# Designing an antibody Fv against a bacterial (2Fe-2S)-binding protein

Target sequence: MTFQRACSLAEVPTDEALGVNIGAYGVAVARDGDEVFAIQDLCSHAAVALSEGEVADCTVECWLHGSRFDLRTGKPTGLPATEPVATFPVEVRDTPDGPDVYVDTTTTLNGVTPS

Starting heavy (HC) and light (LC) chains, each numbered sequentially: VH: EVQLVQSGAEVKKPGASVKVSCKASGYTFTSRPMYWVRQAPGQGLEWIGEIRIKRRITNFNEKFKSRATLTVDTSTSTAYLELSSLRSEDTAVYYCARPPKDIYWGQGTLVTVSS VL: DIQMTQSPSSLSASVGDRVTITCKASQNIDDLLAWFQQKPGKAPKGLIYSAALLESGVPSRFSGSGSGTDFTLTISSLQPEDFATYYCQQYTVDSSTFGQGTKVEIK

The two are predicted to dock like this:
Amino acid sequence: MTFQRACSLAEVPTDEALGVNIGAYGVAVARDGDEVFAIQDLCSHAAVALSEGEVADCTVECWLHGSRFDLRTGKPTGLPATEPVATFPVEVRDTPDGPDVYVDTTTTLNGVTPS
Amino acid sequence: EVQLVQSGAEVKKPGASVKVSCKASGYTFTSRPMYWVRQAPGQGLEWIGEIRIKRRITNFNEKFKSRATLTVDTSTSTAYLELSSLRSEDTAVYYCARPPKDIYWGQGTLVTVSS
Amino acid sequence: DIQMTQSPSSLSASVGDRVTITCKASQNIDDLLAWFQQKPGKAPKGLIYSAALLESGVPSRFSGSGSGTDFTLTISSLQPEDFATYYCQQYTVDSSTFGQGTKVEIK
């Protein structure tokens, strides 16, 4: 288990995701209210970044297919995508300059192999 | 409500350039690519290219690659197509479009190239 | 470069007819295919995305099917407002191509 600093919490938009590189993986960092999520940035259906899409209702949208992925589970909420994306452990750590987001890409919450 | 509003009709001479604007509203401008498509009188639809706005990535139909430039101004949510070295066969209605899902088209801009 | 070949280029039909339009891609495009309707003097209107999924507000008489290289748009019972030109479009990563169109005319 290896948490690395992804970004400050303030950098994470409310209607988009923030794309960051952590180790070997692109990671989309997103929020829904006070909850923060980290998922695989690469869409499971096509080679596009989920951080380029809209975030709403605890989902992120793949702009190419219009599929949305649940931020908690990584599962698509409907067609056309059928395969989930990896979800990663997240910690929000307080600092004197405000909270930071940490992500562990060495494990997944949903057992999906990251790509 | 999503709207794509284009600049007005243009009349140009062969060899000139034209710049068509497309102002987007009602959605997060950077979360979707913008397509440019044209239709010559009595002809079908022809894809010119796209801009993926967040990363400024452009892709073009090879036919237009040497003459077309796609840009955006994110402060005004406006996309631009510039087409140079105009010929009479460039006479067409030019459209901006937000591609699938939830497809929207601009109203079209007639560009007439005549001597 | 991915070519899209639409068939037929035109057809005549009566209200109530079942209309079928096909689109063939020169290589596999998975389900990355859209269908559009265009009436004279108007911008195109999206009907179908991802080969088979209806855009919002599109009547259920429109349906799409297919994957890979062969795709079909079906209008189950043609209505007076459906006389138009129909286009398919592939929209894979990095490129897009339209079919040449199919004009649906009143018989």

All structures and outcomes here are computed, not measured.

## Around the binding loops

What follows from four replacements: R to E at HC position 32, K to H at HC 54, L to W at LC 32 and L to Y at LC 53?

Result: Computed binding goes down sharply, and no reliable pose emerges. In the starting design, HC K54 forms a salt bridge with target E16 and hydrogen bonds to the target backbone at A17 and S51. Shorter, mostly uncharged histidine may not manage that, but the four effects cannot be separated.

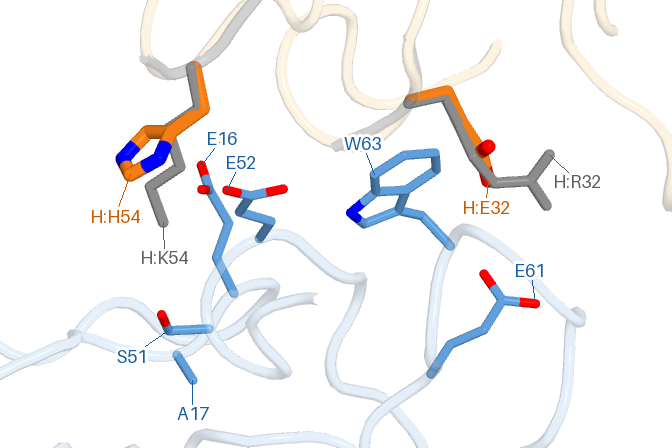
HC K to H at 54 and R to E at 32, laid onto the earlier pose near target E16, A17, E61 and W63, with old side chains gray, new ones orange and target residues blue. Dashes in these pictures mark polar contacts in a single prediction; some don't hold up in repeat predictions, and the text doesn't count them.

Does D to S at LC position 31, in CDR-L1, matter?

Result: It is predicted to be neutral, so the start remains the running best. The aspartate only grazes target H45 and P80, and serine finds no lasting partner.

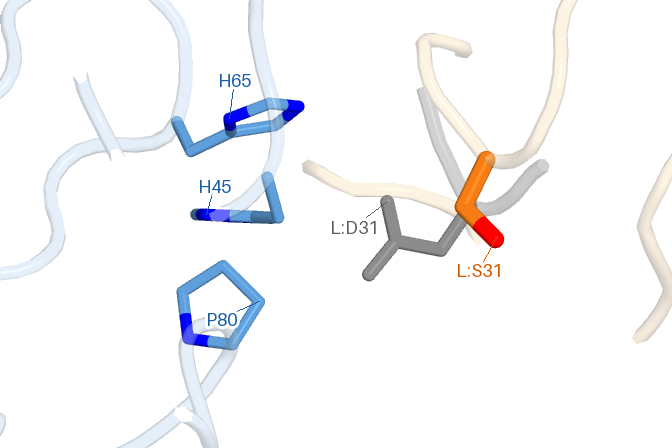
LC D to S at 31, beside target H45, H65 and P80.

What about combining S to R at HC position 31, P to M at HC 33, L to F at LC 53 and Y to V at LC 91?

Result: The set is predicted to be strongly deleterious, leaving the pose uncertain. It disturbs several nonpolar contacts at once: HC P33 with target W63, LC L53 with target L79 and P80, and LC Y91 with target L64.

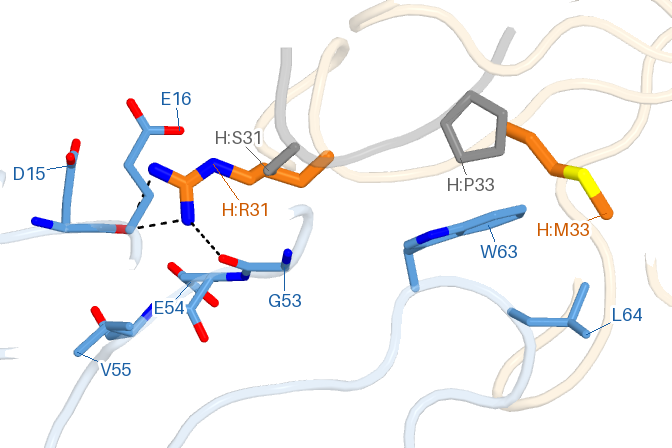
HC S to R at 31 and P to M at 33, near target E16, E54 and W63.

How does a design fare with S to A at HC position 31, P to E at HC 33, R to E at HC 52 and L to I at LC 53?

Result: Computed binding goes far down, with no dependable pose. HC P33 and R52 both rest against target W63. Glutamates there could be poor neighbours for its ring and the nearby acidic residues, though neither is tested alone.

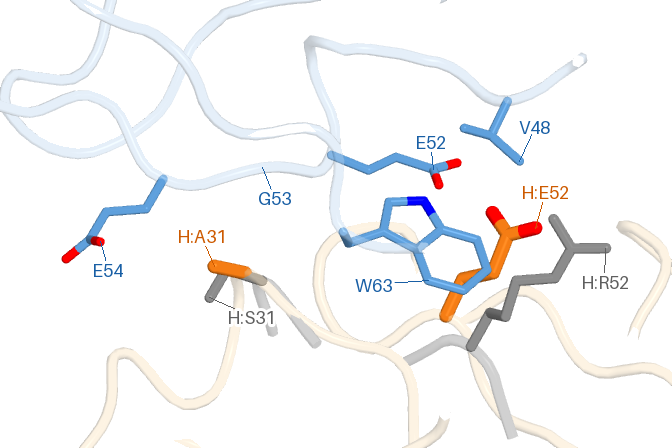
HC S to A at 31 and R to E at 52, near target E52, E54 and W63.

## CDR-H1 and the light-chain loops

What does R to P at HC position 32, in CDR-H1, do?

Result: Computed binding holds level, and the running best stays. Arginine brushes target E61 and W63, while proline brushes target E52 and W63, and HC P99 now meets W63. The positive charge seems dispensable here.

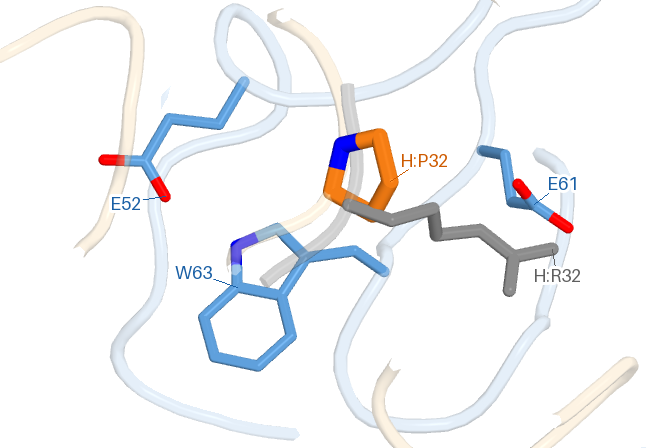
HC R to P at 32, near target E52, E61 and W63.

And R to F at the same position?

Result: This replacement is predicted to be deleterious, and the pose becomes unreliable. Since proline is tolerated, lost charge is an unlikely cause. The bulky ring may fit badly, but no contacts confirm this.

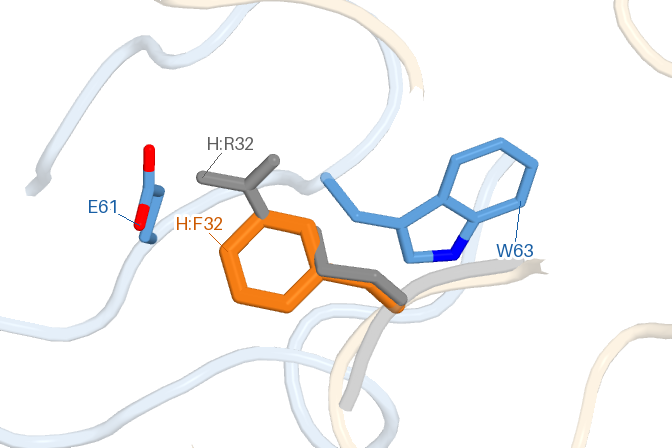
HC R to F at 32, near target E61 and W63.

What comes of S to G at LC position 50, in CDR-L2?

Result: The prediction is neutral, and glycine is not kept. Serine's contact with target P80 disappears, suggesting that it contributes little.

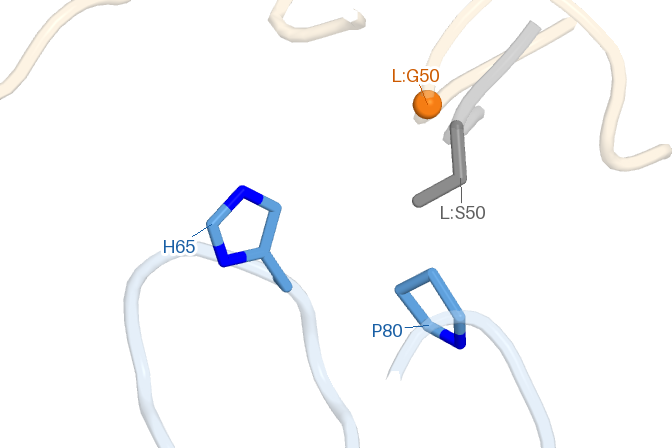
LC S to G at 50, near target H65 and P80.

How does S to T at HC position 31 compare?

Result: Computed binding goes up, making this the running best. Serine only skims the target from E52 to E54 and at W63, whereas threonine sits against target E16, G53 and E54. Its extra methyl group probably fills space between these loops. LC D31 also gains a hydrogen bond to target H65.

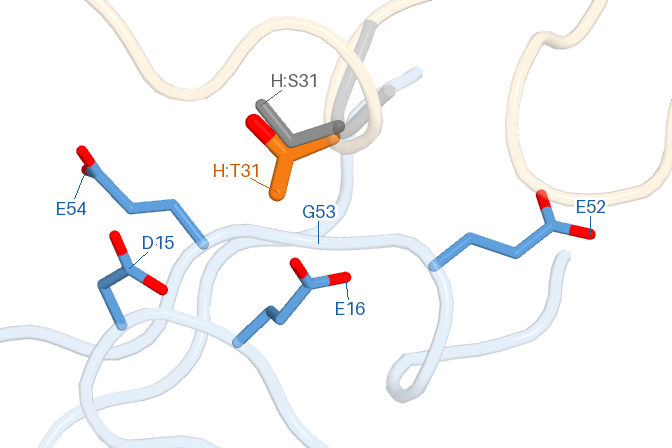
HC S to T at 31, among target E16, G53 and E54.

Now what about T to V at HC position 31, with L to I at LC 32, Y to L at LC framework position 49 and Y to V at LC 91?

Result: Together they are predicted to be deleterious. HC V31 keeps threonine's contacts, and LC I32 and V91 still reach target L64. Target H65, however, loses its contact with LC 32, a faint one with LC 49 and the hydrogen bond from LC D31, which may explain the decline.

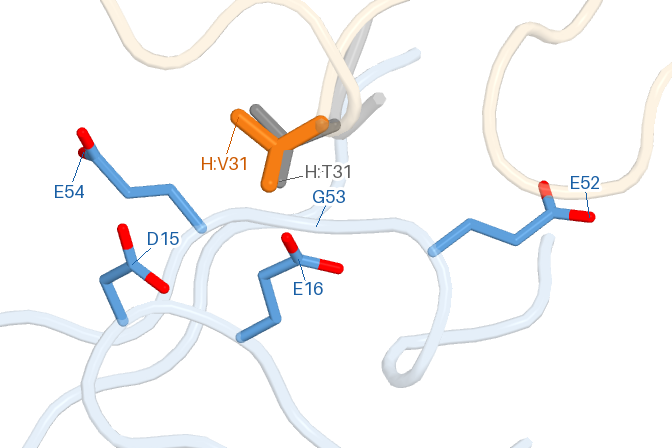
HC T to V at 31, among target E16, G53 and E54.

What happens with L to F at LC position 32 and L to D at LC 53?

Result: Computed binding goes down steeply. Phenylalanine retains target L64 and H65 and adds A46. Aspartate, though, loses target L79 and hardly reaches P80. Putting a charge against that nonpolar patch is a plausible cost, although the ring at LC 32 could share the blame.

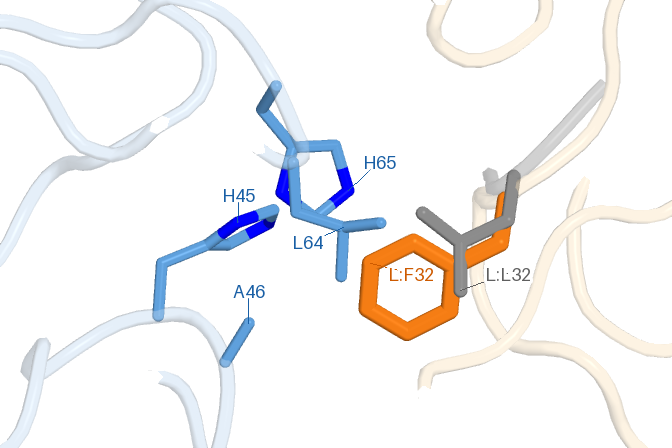
LC L to F at 32, near target A46, L64 and H65.

## The heavy-chain loops and CDR-L3

What is the effect of R to L at HC position 55, in CDR-H2, with P to V at HC 100, in CDR-H3?

Result: The pair is predicted to be beneficial and joins the running best. HC L55 still lies against target E52, without arginine's salt bridge. HC V100 presses on target L64 and H65, where proline only grazed W63 and L64. Closer nonpolar contact may outweigh losing both the salt bridge and the LC D31 hydrogen bond, but neither replacement is isolated.

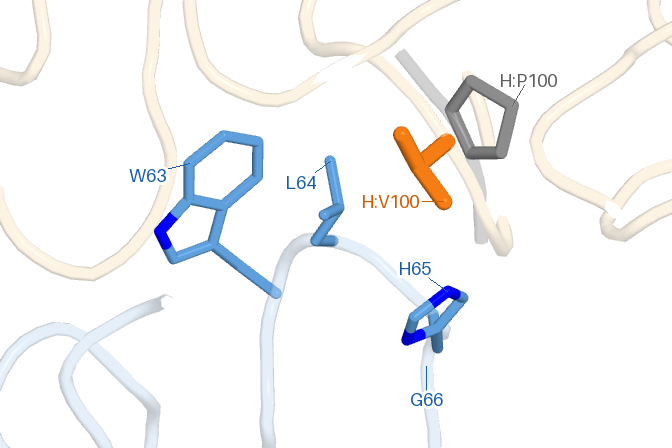
HC P to V at 100, beside target W63, L64 and H65.

How about T to W at HC position 31 and V to T at LC 93, in CDR-L3?

Result: A large drop in computed binding follows. LC T93 keeps valine's contact with target V48. Tryptophan retains target E54 and hydrogen bonds to the backbone of D15, but gives up E16 and G53, while HC T28 loses target D15. The ring may be too large for threonine's niche.

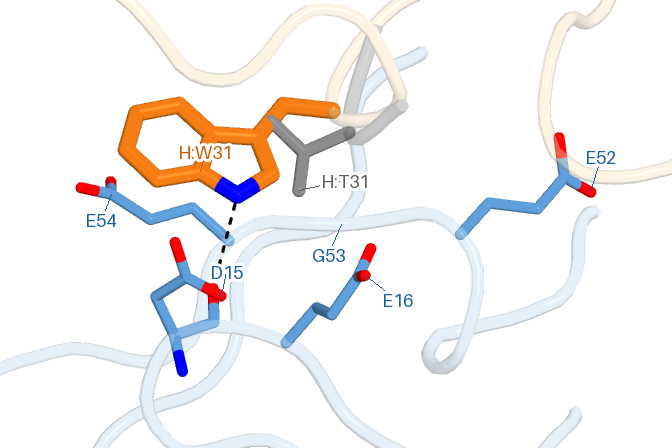
HC T to W at 31, near target D15, E16, G53 and E54.

What do T to I at HC position 28, R to G at HC 56, I to V at HC 103 and V to P at LC 93 do together?

Result: Computed binding goes up, and all four enter the running best. HC I28 touches target E16 as well as D15, and LC 93 moves from target V48 to L64. HC K101 gains a hydrogen bond to the target's G66 backbone, while HC V100 and LC L32 let go of target H65. HC 56 and 103 have no stable target contact before or after. Credit belongs to the group.

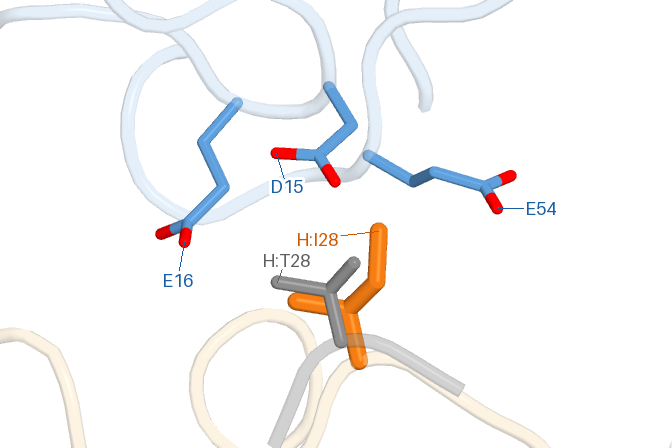
HC T to I at 28, beside target D15 and E16.

What if the replacements are I to R at HC position 28, R to T at HC 32, L to K at HC 55 and L to V at LC 32?

Result: The combination is predicted to be strongly deleterious. HC R28 forms salt bridges with target D15 and E16, HC K55 stays against target E52, and LC V32 keeps target L64. But HC 32 loses the salt bridge it makes with target E61 in the running best, and HC K101 loses its backbone hydrogen bond. With other contacts gained too, the size of the drop is not readily explained.

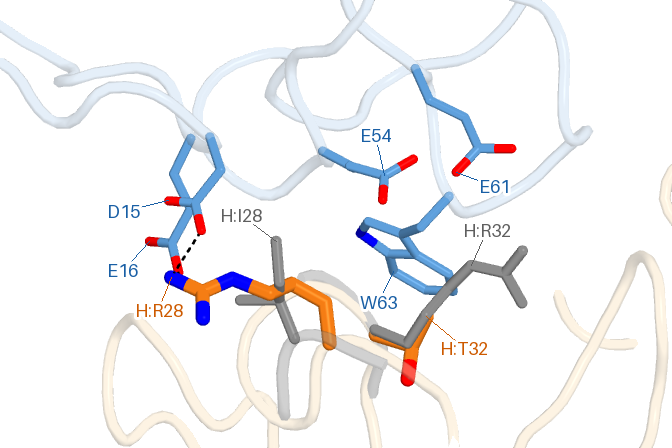
HC I to R at 28 and R to T at 32, near target D15, E16 and E61.

Where do T to S at HC position 31 and K to Y at HC 54 lead?

Result: Computed binding goes down. Both positions lose target E16. Tyrosine hydrogen bonds to the target backbone at A17 and G19 and leans on S51 and E52, but cannot form lysine's salt bridge. Serine also undoes an earlier gain, so tyrosine's share is unclear.

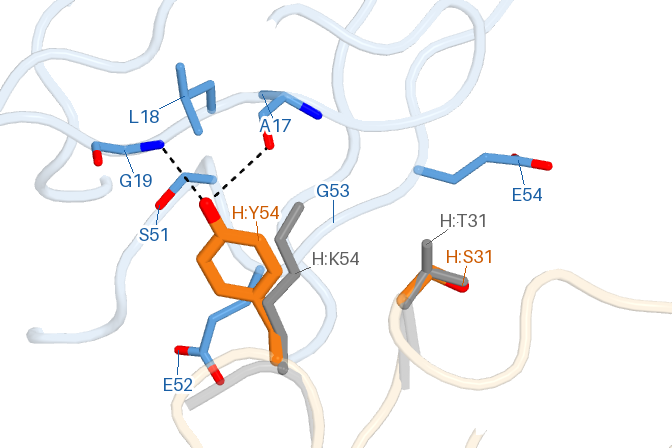
HC K to Y at 54 and T to S at 31, near target A17, G19, S51 and E54.

## The whole interface

The overall best design carries HC I28, T31, L55, G56, V100 and V103, plus LC P93. Its predicted binding is far better than the start's, with moderate confidence in the modelled interface.

Its sequences: VH: EVQLVQSGAEVKKPGASVKVSCKASGYIFTTRPMYWVRQAPGQGLEWIGEIRIKLGITNFNEKFKSRATLTVDTSTSTAYLELSSLRSEDTAVYYCARPVKDVYWGQGTLVTVSS VL: DIQMTQSPSSLSASVGDRVTITCKASQNIDDLLAWFQQKPGKAPKGLIYSAALLESGVPSRFSGSGSGTDFTLTISSLQPEDFATYYCQQYTPDSSTFGQGTKVEIK

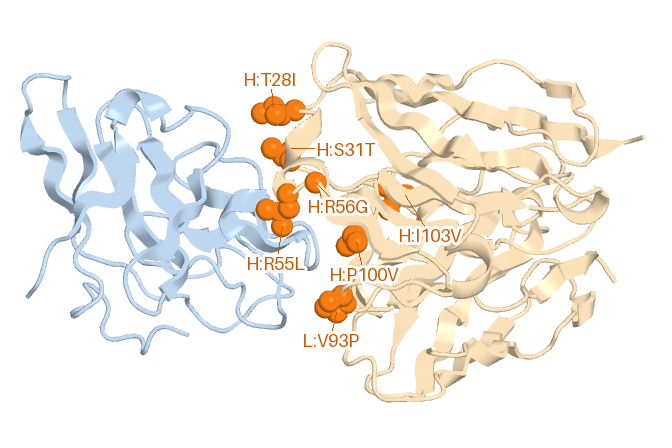
The final complex, with the target pale blue, the binder pale orange and side chains that differ from the start as orange spheres.

The predictions favor close coverage of target W63 by HC P33, R52 and V100, and of target L64 by LC L32, Y91 and P93. They favor leucine at LC 53 against target L79 and P80, though its alternatives appear only in combinations.

Along the target's acidic loops, they favor compact threonine at HC 31, the one gain traced to a single replacement. The best design also has nonpolar side chains at HC 28 and 55, and hydrogen bonds from HC T30 to target E16 and HC K101 to the target's G66 backbone. Its salt bridges join HC K54, R52 and R32 to target E16, E52 and E61, respectively.

The predictions argue against phenylalanine at HC 32 and, less directly, against bulky residues at HC 31, rings at LC 32, acids at HC 33, HC 52 or LC 53, and giving up HC K54. Adding positive charge near the target's acids does not by itself assure better computed binding.